# What does ribosomal protein L33A ask of an antibody?

How can an antibody hold a loose chain end, exposed backbone and hydrophobic patches bordered by charges, all at once? This site on 60S ribosomal protein L33A poses that problem: its nonpolar surfaces need close packing, while any polar group that is buried needs a partner to replace water.

Target sequence: MTRLYSKGKIMGHRRGKRSQHPNVTLVKIEGVESAKDAQFYLGKRIAYIYKAPTEKRGTRVRVIWGRVTRTHGGNGVVRSKFRHNIPPKAFGESVRVLLYPSNSTYMKSQGD

Starting antibody Fv: VH: QVQLVQSGAEVKKPGSSVKVSCKASGYTFKYSSIEWVRQAPGQGLEWMGIILTFTGRADYNQRFKGRVTITADESTSTAYMELSSLRSEDTAVYYCARNDIRAKELDQLWGQGTLVTVSS VL: DIVMTQTPLSLSVTPGQPASISCRSSQSLLLVEGMYLLHWYLQKPGQSPQLLIYEASKRFSGVPDRFSGSGSGTDFTLKISRVEAEDVGVYYCMQSLETPSTFGQGTKLEIK

The predicted pose of the binder on its target:
């Protein structure tokens, strides 16, 4: 029996002023209530999974990959970077934060 | 030598509660997921719930309708599963299983099982 | 809940012969591209379950290479290339994609 991911929710992009960081996405990780606990998730991969209107390779399911980069504030929110900007319509949508494989604390060794 | 050791067999009356322990030795308990599975005599496996020991977050099989509580005590490296309002159909062997969520590949250990018998 | 259906429920196999067990889920077990949260367990008589295959096709540490897993989406197969006496027991498939995790009914393997 394995649980290989935690559920997260897209909260929005970093900073409320003229954001030139649409590639920095805030994610609330379910069950994480402190910055200390959020540190466990640094370097973990995040998947935003959605359905597109057209098929590619036999499926409408698409994935935008990202990684947890930093803690954000004291309430268990993290900053993440996705390979493609998360559209505003995805705000409030779920993401999957992969707990496995467990190389997350050594992010630069993982070949981003 | 990494082991999970569960508490001993118990005989319980209907309506009472049981608390089964699962003690880890030889590794860091904090970076674990601990799952609980039961098996009634002659039956298959039934998943009961999971706890992430790092956050203390537990998720449950709603089939048990809040009768199950899963906790972890980092200071003693012990996870607990408590099942309340026991019925005769709760007679089963209860297993814990631990996953190391920091390992490069999946790393899983099982406890030896705890027989809980519910009879009037 | 995701329903897991195994076939057959019982196998009797001559030592040295292959065995194959099918597992079907009521919905896709895809977590992310190419990764399915479908796992195979063996419970030998009188023992705790032991993991054989995780993520549909990955052998767990110490599992002989005569065990292999395959499949995708909703259809998965465990194969034993040459059954040995020590392989006797009940085989379960299990999904960990959604709570509650759920098991198949089990497949009892016997030597004849």
């Amino acid at each position: 029996m394995t649980r290989l991911y935690s559920k997260g929710k897209i909260m929005g992009h970093r900073r409320g002023k003229r954001s030139q960081h649409p590639n920095v996405t805030l994610v609330k990780i379910e069950g994480v209530e402190s910055a200390k606990d959020a540190q466990f998730y640094l370097g973990k991969r995040i998947a935003y999974i959605y359905k597109a209107p057209t098929e590619k390779r036999g499926t409408r399911v698409r994935v935008i990959w990202g990684r947890v980069t930093r803690t954000h504030g004291g309430n268990g929110v993290v900053r993440s970077k996705f390979r493609h900007n998360i559209p505003p319509k995805a705000f409030g949508e779920s993401v999957r934060v992969l707990l496995y494989p467990s190389n997350s604390t050594y992010m630069k060794s993982q070949g981003d | 030598q990494v082991q999970l050791v569960q508490s001993g067999a118990e005989v319980k009356k209907p309506g009472s509660s049981v608390k089964v322990s699962c003690k880890a030795s030889g590794y860091t308990f904090k970076y674990s997921s601990i799952e609980w599975v039961r098996q009634a005599p002659g039956q298959g496996l039934e998943w009961m719930g999971i706890i992430l020991t790092f956050t203390g977050r537990a998720d449950y099989n709603q089939r048990f309708k809040g009768r199950v509580t899963i906790t972890a005590d980092e200071s003693t490296s012990t996870a607990y599963m408590e099942l309340s309002s026991l019925r005769s159909e709760d007679t089963a062997v209860y297993y814990c299983a631990r996953n190391d969520i920091r390992a490069k590949e999946l790393d899983q250990l099982w406890g030896q099982g705890t027989l809980v018998t519910v009879s009037s | 809940d995701i329903v897991m259906t195994q076939t057959p429920l019982s196998l009797s196999v001559t030592p040295g012969q292959p065995a194959s067990i099918s597992c079907r889920s009521s919905q896709s077990l895809l977590l992310v591209e190419g990764m399915y949260l479908l796992h195979w367990y063996l419970q030998k008589p009188g023992q705790s379950p032991q993991l054989l295959i995780y993520e549909a096709s990955k052998r767990f540490s110490g599992v002989p290479d005569r065990f292999s897993g395959s499949g995708s989406g909703t259809d998965f197969t465990l194969k034993i290339s040459r059954v040995e006496a020590e392989d006797v027991g009940v085989y379960y498939c299990m999904q960990s994609l959604e709570t509650p995790s759920t098991f198949g009914q089990g497949t009892k393997l016997e030597i004849k």

All structures and binding effects here are inferred by computation rather than observed. H: and L: mark the antibody's heavy and light chains, and unprefixed residues belong to the target. Numbering is sequential along each chain. Every step alters the template, the best design so far.

## Step 1

What follows from H:K104->V in CDR-H3?

Result: The change is expected to reduce affinity, so the template stays. The lysine only grazes target residues Y100 to N103, and the variant cannot be placed reliably, so contacts do not explain the loss.

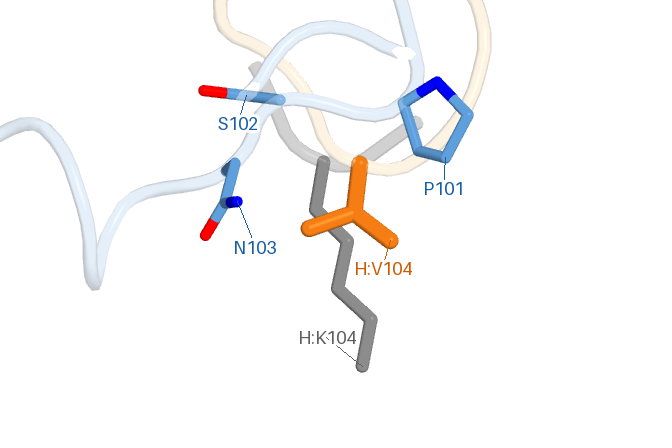
H:K104->V beside target P101, S102 and N103, with the old side chain gray, the new one orange and target residues blue. Here and below, any dashes link polar atoms that lie close in one sampled model; the text follows the consensus of the predictions, so the two can differ.

## Step 2

What about two aromatics, H:Q108->W + L:L31->Y?

Result: The pair is expected to hurt and is dropped. In CDR-L1, L:L31 rests against target Y5, R96 and L98, while H:Q108 in CDR-H3 skims M1 and T2. The larger rings may crowd these sites, though their positions are uncertain.

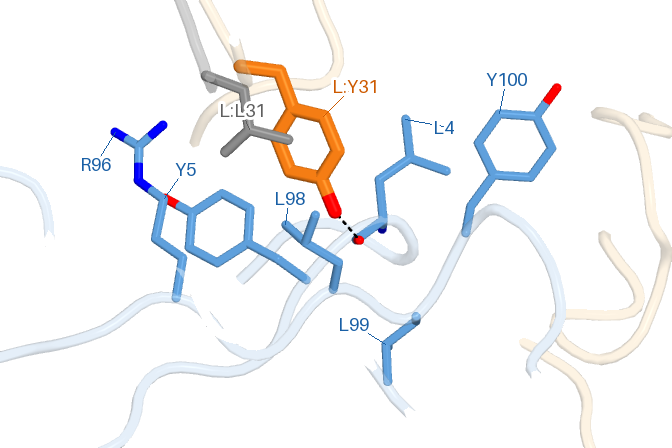
L:L31->Y with target L4, Y5, R96 and L98 to Y100.

## Step 3

How do the smaller side chains of H:L106->V + L:L31->A fare?

Result: They are expected to reduce affinity sharply and are not kept. H:L106 in CDR-H3 lies against target T2 and Y100, and L:L31 covers the patch around Y5. No dependable structure emerges, but shortening both leucines plausibly removes hydrophobic contact in two places.

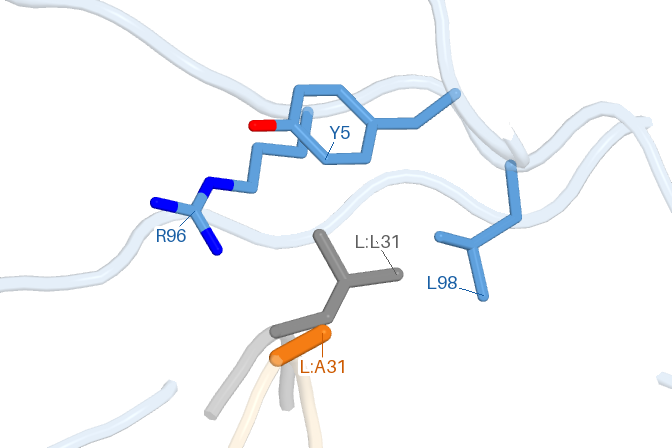
L:L31->A with target Y5, R96 and L98.

## Step 4

What does L:V32->L + L:L97->V do?

Result: This exchange is expected to hurt, leaving the template in place. L:V32 in CDR-L1 touches target W65, and L:L97 in CDR-L3 makes a backbone hydrogen bond to Y5. Both stay hydrophobic, which suggests a problem of shape, but the new contacts are unresolved.

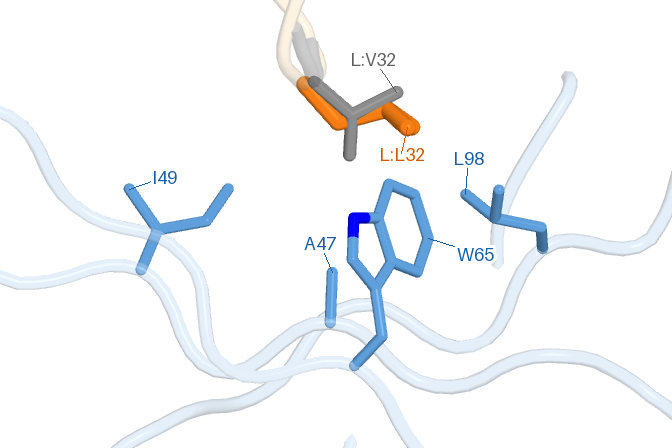
L:V32->L, overlaid on the template's pose, with target A47, I49, W65 and L98.

## Step 5

Does L:L31->I + L:E98->D matter?

Result: Reduced affinity is expected, and neither change stays. Isoleucine branches nearer the backbone and may fit target Y5, R96 and L98 less well. L:E98 in CDR-L3 has no lasting target contact, but without a trustworthy pose its role remains open.

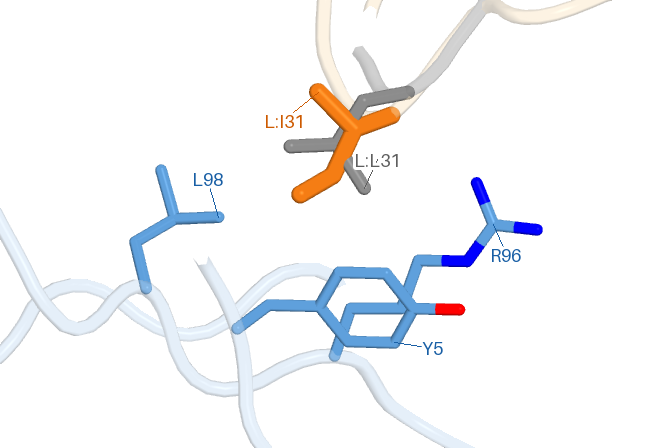
L:L31->I with target Y5, R96 and L98.

## Step 6

What happens with H:E35->Y in CDR-H1?

Result: Tyrosine is expected to hurt, so glutamate remains. H:E35 sits against target M1 and hydrogen-bonds to the backbone of T2. The variant's placement is unclear, but a bulky neutral ring probably cannot reproduce the carboxylate's interactions.

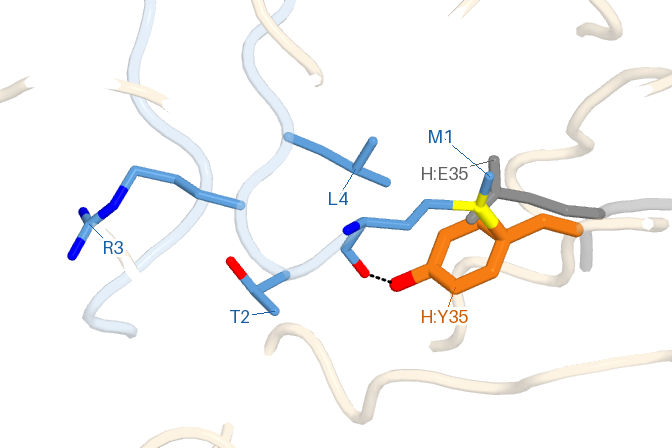
H:E35->Y with target M1 to L4.

## Step 7

How does H:E35->Q + H:A97->F compare?

Result: It is expected to reduce affinity and is set aside. Glutamine keeps glutamate's size without its charge, while phenylalanine adds bulk at the base of CDR-H3, where alanine brushes target M1. Either could disturb the chain end, and no reliable model separates them.

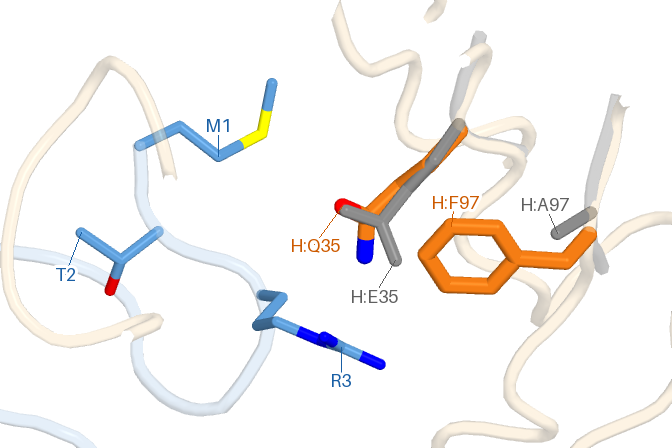
H:E35->Q + H:A97->F with target M1, T2 and R3.

## Step 8

What comes of H:E35->S + H:L52->I?

Result: Together they are expected to hurt, and the template holds. Serine may be too short to reach the backbone of target T2. H:L52 in CDR-H2 has only glancing contact with S6 and Y41, and the isoleucine's contacts are uncertain.

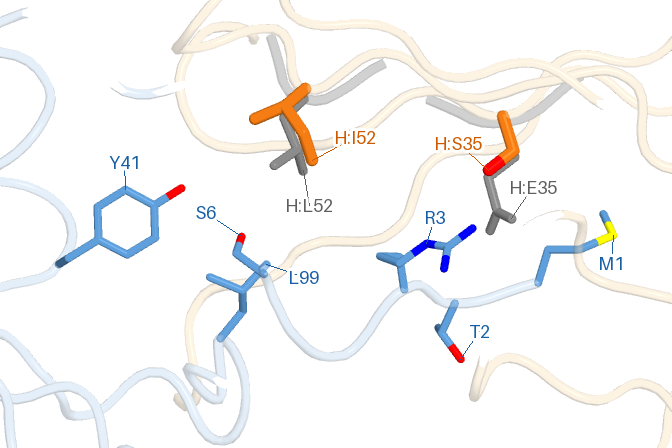
H:E35->S + H:L52->I, overlaid on the template's pose, with target M1 to R3, S6, Y41 and L99.

## Step 9

What is the effect of the polar pair H:F54->N + H:I101->D?

Result: A large reduction in affinity is expected, and both are discarded. H:F54 in CDR-H2 and H:I101 in CDR-H3 both press on target F40, with H:F54 also meeting D37. The variant finds no convincing pose, perhaps because an amide and a carboxylate make poor cover for an aromatic ring.

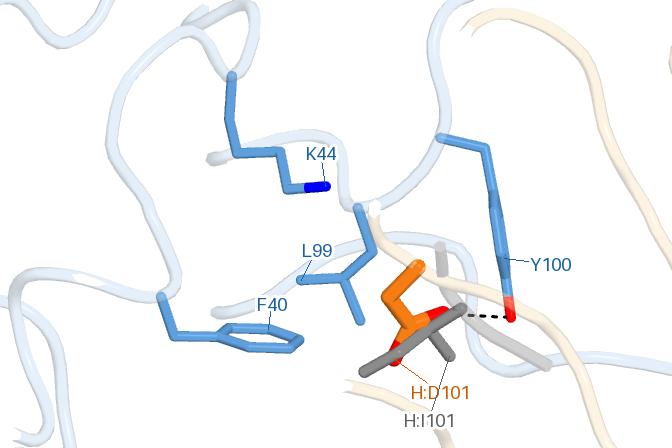
H:I101->D with target F40, K44, L99 and Y100.

## Step 10

How does CDR-H3 respond to H:N99->G + H:K104->R?

Result: The combination is expected to hurt and goes no further. Glycine removes a side chain that meets target T2 and may loosen the loop, while arginine preserves a peripheral charge. With the geometry unsettled, neither can be singled out.

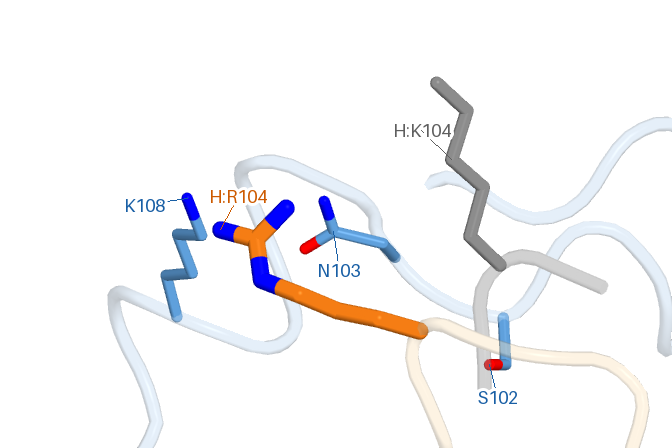
H:K104->R with target S102, N103 and K108.

## Step 11

Where does H:E35->V + L:S101->D lead?

Result: It is expected to reduce affinity, so the template is unchanged. Valine's side chain cannot hydrogen-bond to target T2, and aspartate adds charge at a CDR-L3 position with no regular target partner. The lost bond is a plausible cause, although the complex is poorly defined.

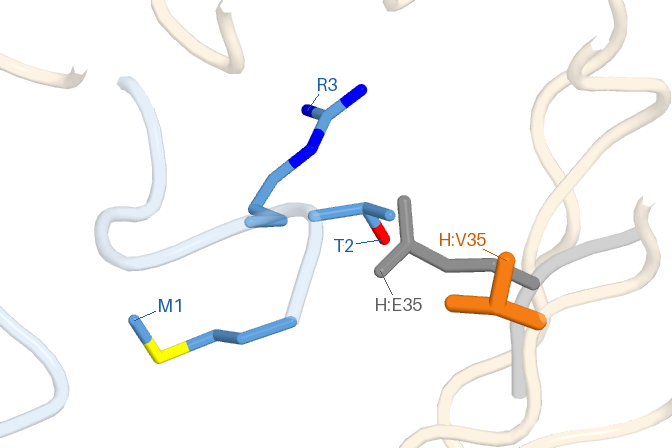
H:E35->V with target M1, T2 and R3.

## Step 12

And what of H:E35->S + H:R102->N?

Result: This pair is expected to hurt badly and is left behind. The carboxylate facing target T2 is again removed. H:R102 in CDR-H3 bonds to S102 through its backbone, which asparagine also has, so any added cost is hard to explain without a firm pose.

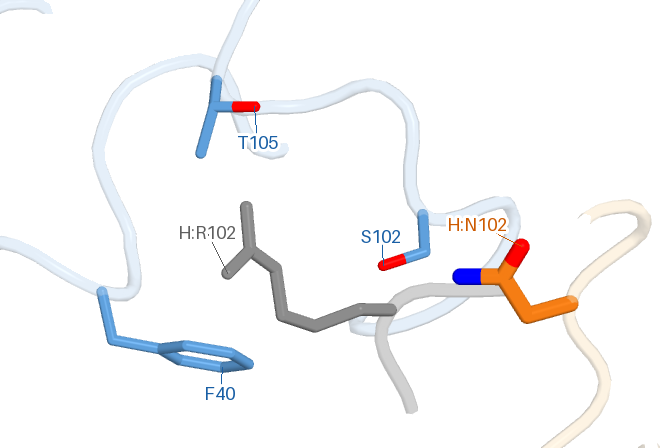
H:R102->N, overlaid on the template's pose, with target F40, S102 and T105.

## Step 13

What does H:I101->L + L:T99->Q do?

Result: The pair is expected to enhance affinity greatly and becomes the template. H:L101 keeps the contact with target F40 and the backbone hydrogen bond to S102, and also reaches Y100. Leucine's branching may let it span both rings. In CDR-L3, L:Q99 loses threonine's faint touch on R3, while elsewhere L:V32 gains I49. This step alone cannot divide the credit.

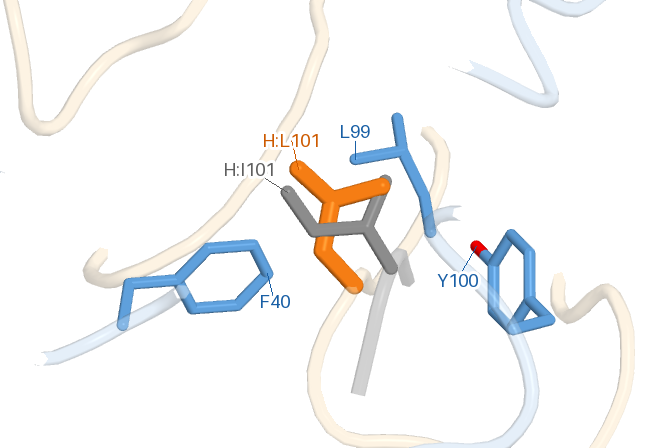
H:I101->L with target F40, L99 and Y100.

## Step 14

How does L:V32->M + L:S101->W fare?

Result: It is expected to hurt severely, so the step 13 template stays. Methionine keeps target W65 and trades I49 for L98, tryptophan meets R3, and H:T55 gains G31. However, H:R57 loses G31, and H:L101 and H:A103 lose their backbone hydrogen bonds to S102. The added bulk may shift the target away from CDR-H3.

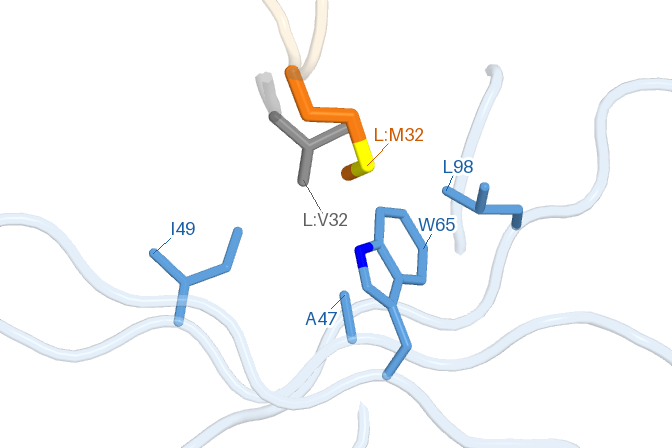
L:V32->M with target A47, I49, W65 and L98.

## Step 15

What happens when L:Q99->T restores the starting residue?

Result: The reversal is expected to help and is carried forward. Threonine hydrogen-bonds to the backbone of target M1, where glutamine has no stable contact. H:I50 gains T2, H:D59 gains M1 and H:L106 gains R3, suggesting a better seated chain end. The template now differs from the start only by H:I101->L, which isolates leucine as the source of the large predicted gain.

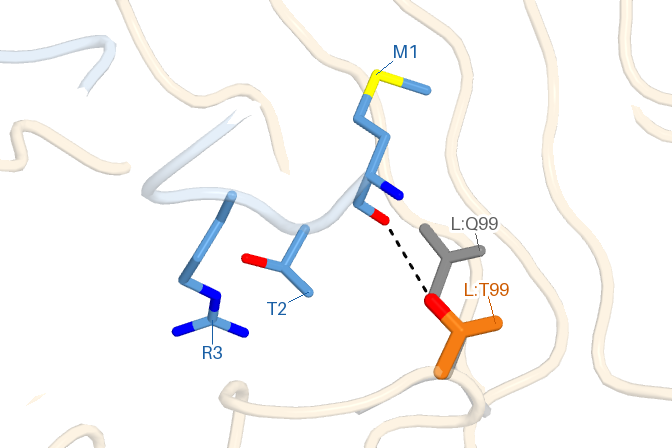
L:Q99->T with target M1, T2 and R3.

## Step 16

What follows from L:M35->R + L:L37->A in CDR-L1?

Result: Enhanced affinity is expected, and both join the template. Arginine replaces an unengaged methionine and hydrogen-bonds to the backbone of target Y100. Alanine gives up leucine's packing against L4 and Y5, now only brushing L4, but L:L31 picks up L4 and L:L30 gains a backbone bond to R96. Meanwhile H:I50 trades R3 for M1, H:D59 stops packing against M1, and H:L106 loses L4. The new bonds may outweigh the lost packing, though neither change is tested alone.

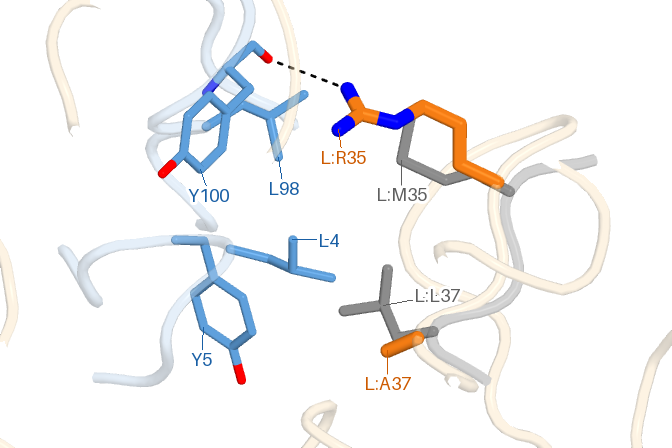
L:M35->R + L:L37->A with target L4, Y5, L98 and Y100.

## Step 17

How does H:L106->Y + L:E33->I compare?

Result: Affinity is expected to stay about level, and the template is retained. Tyrosine preserves contact with target R3 and Y100 and adds a hydrogen bond to R3. In CDR-L1, isoleucine meets V63 where glutamate skims W65, and L:L30 gains V61. Loss of the backbone bond between H:A103 and S102 may offset these additions.

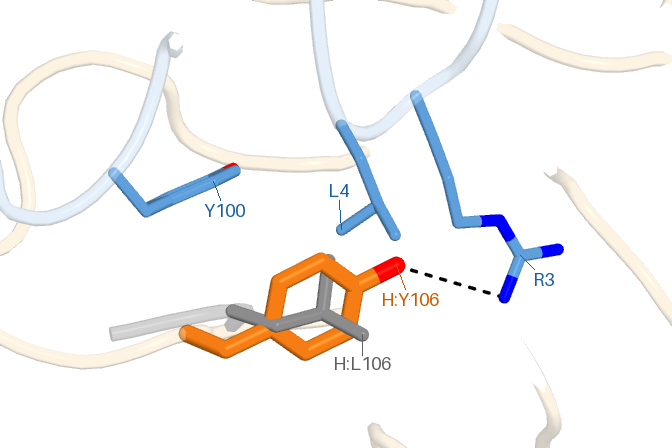
H:L106->Y with target R3, L4 and Y100.

## Which design ranks highest?

The step 16 template, carrying H:I101->L + L:M35->R + L:L37->A, is expected to have much higher affinity than the start, and its interface is modelled with confidence.

Final sequence: VH: QVQLVQSGAEVKKPGSSVKVSCKASGYTFKYSSIEWVRQAPGQGLEWMGIILTFTGRADYNQRFKGRVTITADESTSTAYMELSSLRSEDTAVYYCARNDLRAKELDQLWGQGTLVTVSS VL: DIVMTQTPLSLSVTPGQPASISCRSSQSLLLVEGRYALHWYLQKPGQSPQLLIYEASKRFSGVPDRFSGSGSGTDFTLKISRVEAEDVGVYYCMQSLETPSTFGQGTKLEIK

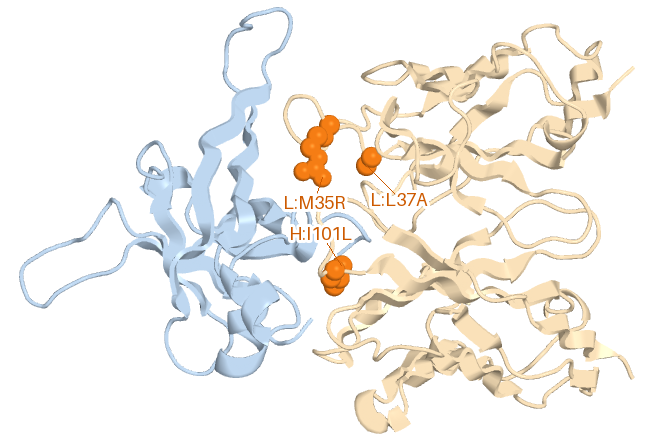
The whole final complex, with the target pale blue, the binder pale orange and side chains that differ from the start as orange spheres.

## What does this target want from a binder?

The predictions favor hydrophobic cover for target F40, supplied by H:Y31, H:F54 and H:L101. Leucine at H:101, which also reaches L99 and Y100, is the best supported single choice. On the light chain, they favor compact aliphatic residues: L:L31 against L4, Y5 and L98, and L:V32 against W65 and L98.

The target's chain end calls for polar partners. In the final model, R3 takes the place that M1 occupies at the start, forming a salt bridge with H:E35 and a hydrogen bond with L:Y41, while threonine at L:99 holds the backbone of M1. Elsewhere, H:R57 pairs with E30, and the favored combination of L:R35 with a small L:A37 reaches the backbone of Y100.

The predictions argue against replacing H:E35 or H:K104, putting polar residues over F40, reshaping L:L31, or enlarging L:V32 and L:S101 together, although most of this evidence comes from paired changes. They also favor preserving the backbone hydrogen bonds between CDR-H3 and target S102, since new side-chain contacts bring no expected gain in the variants seen to lose any of them.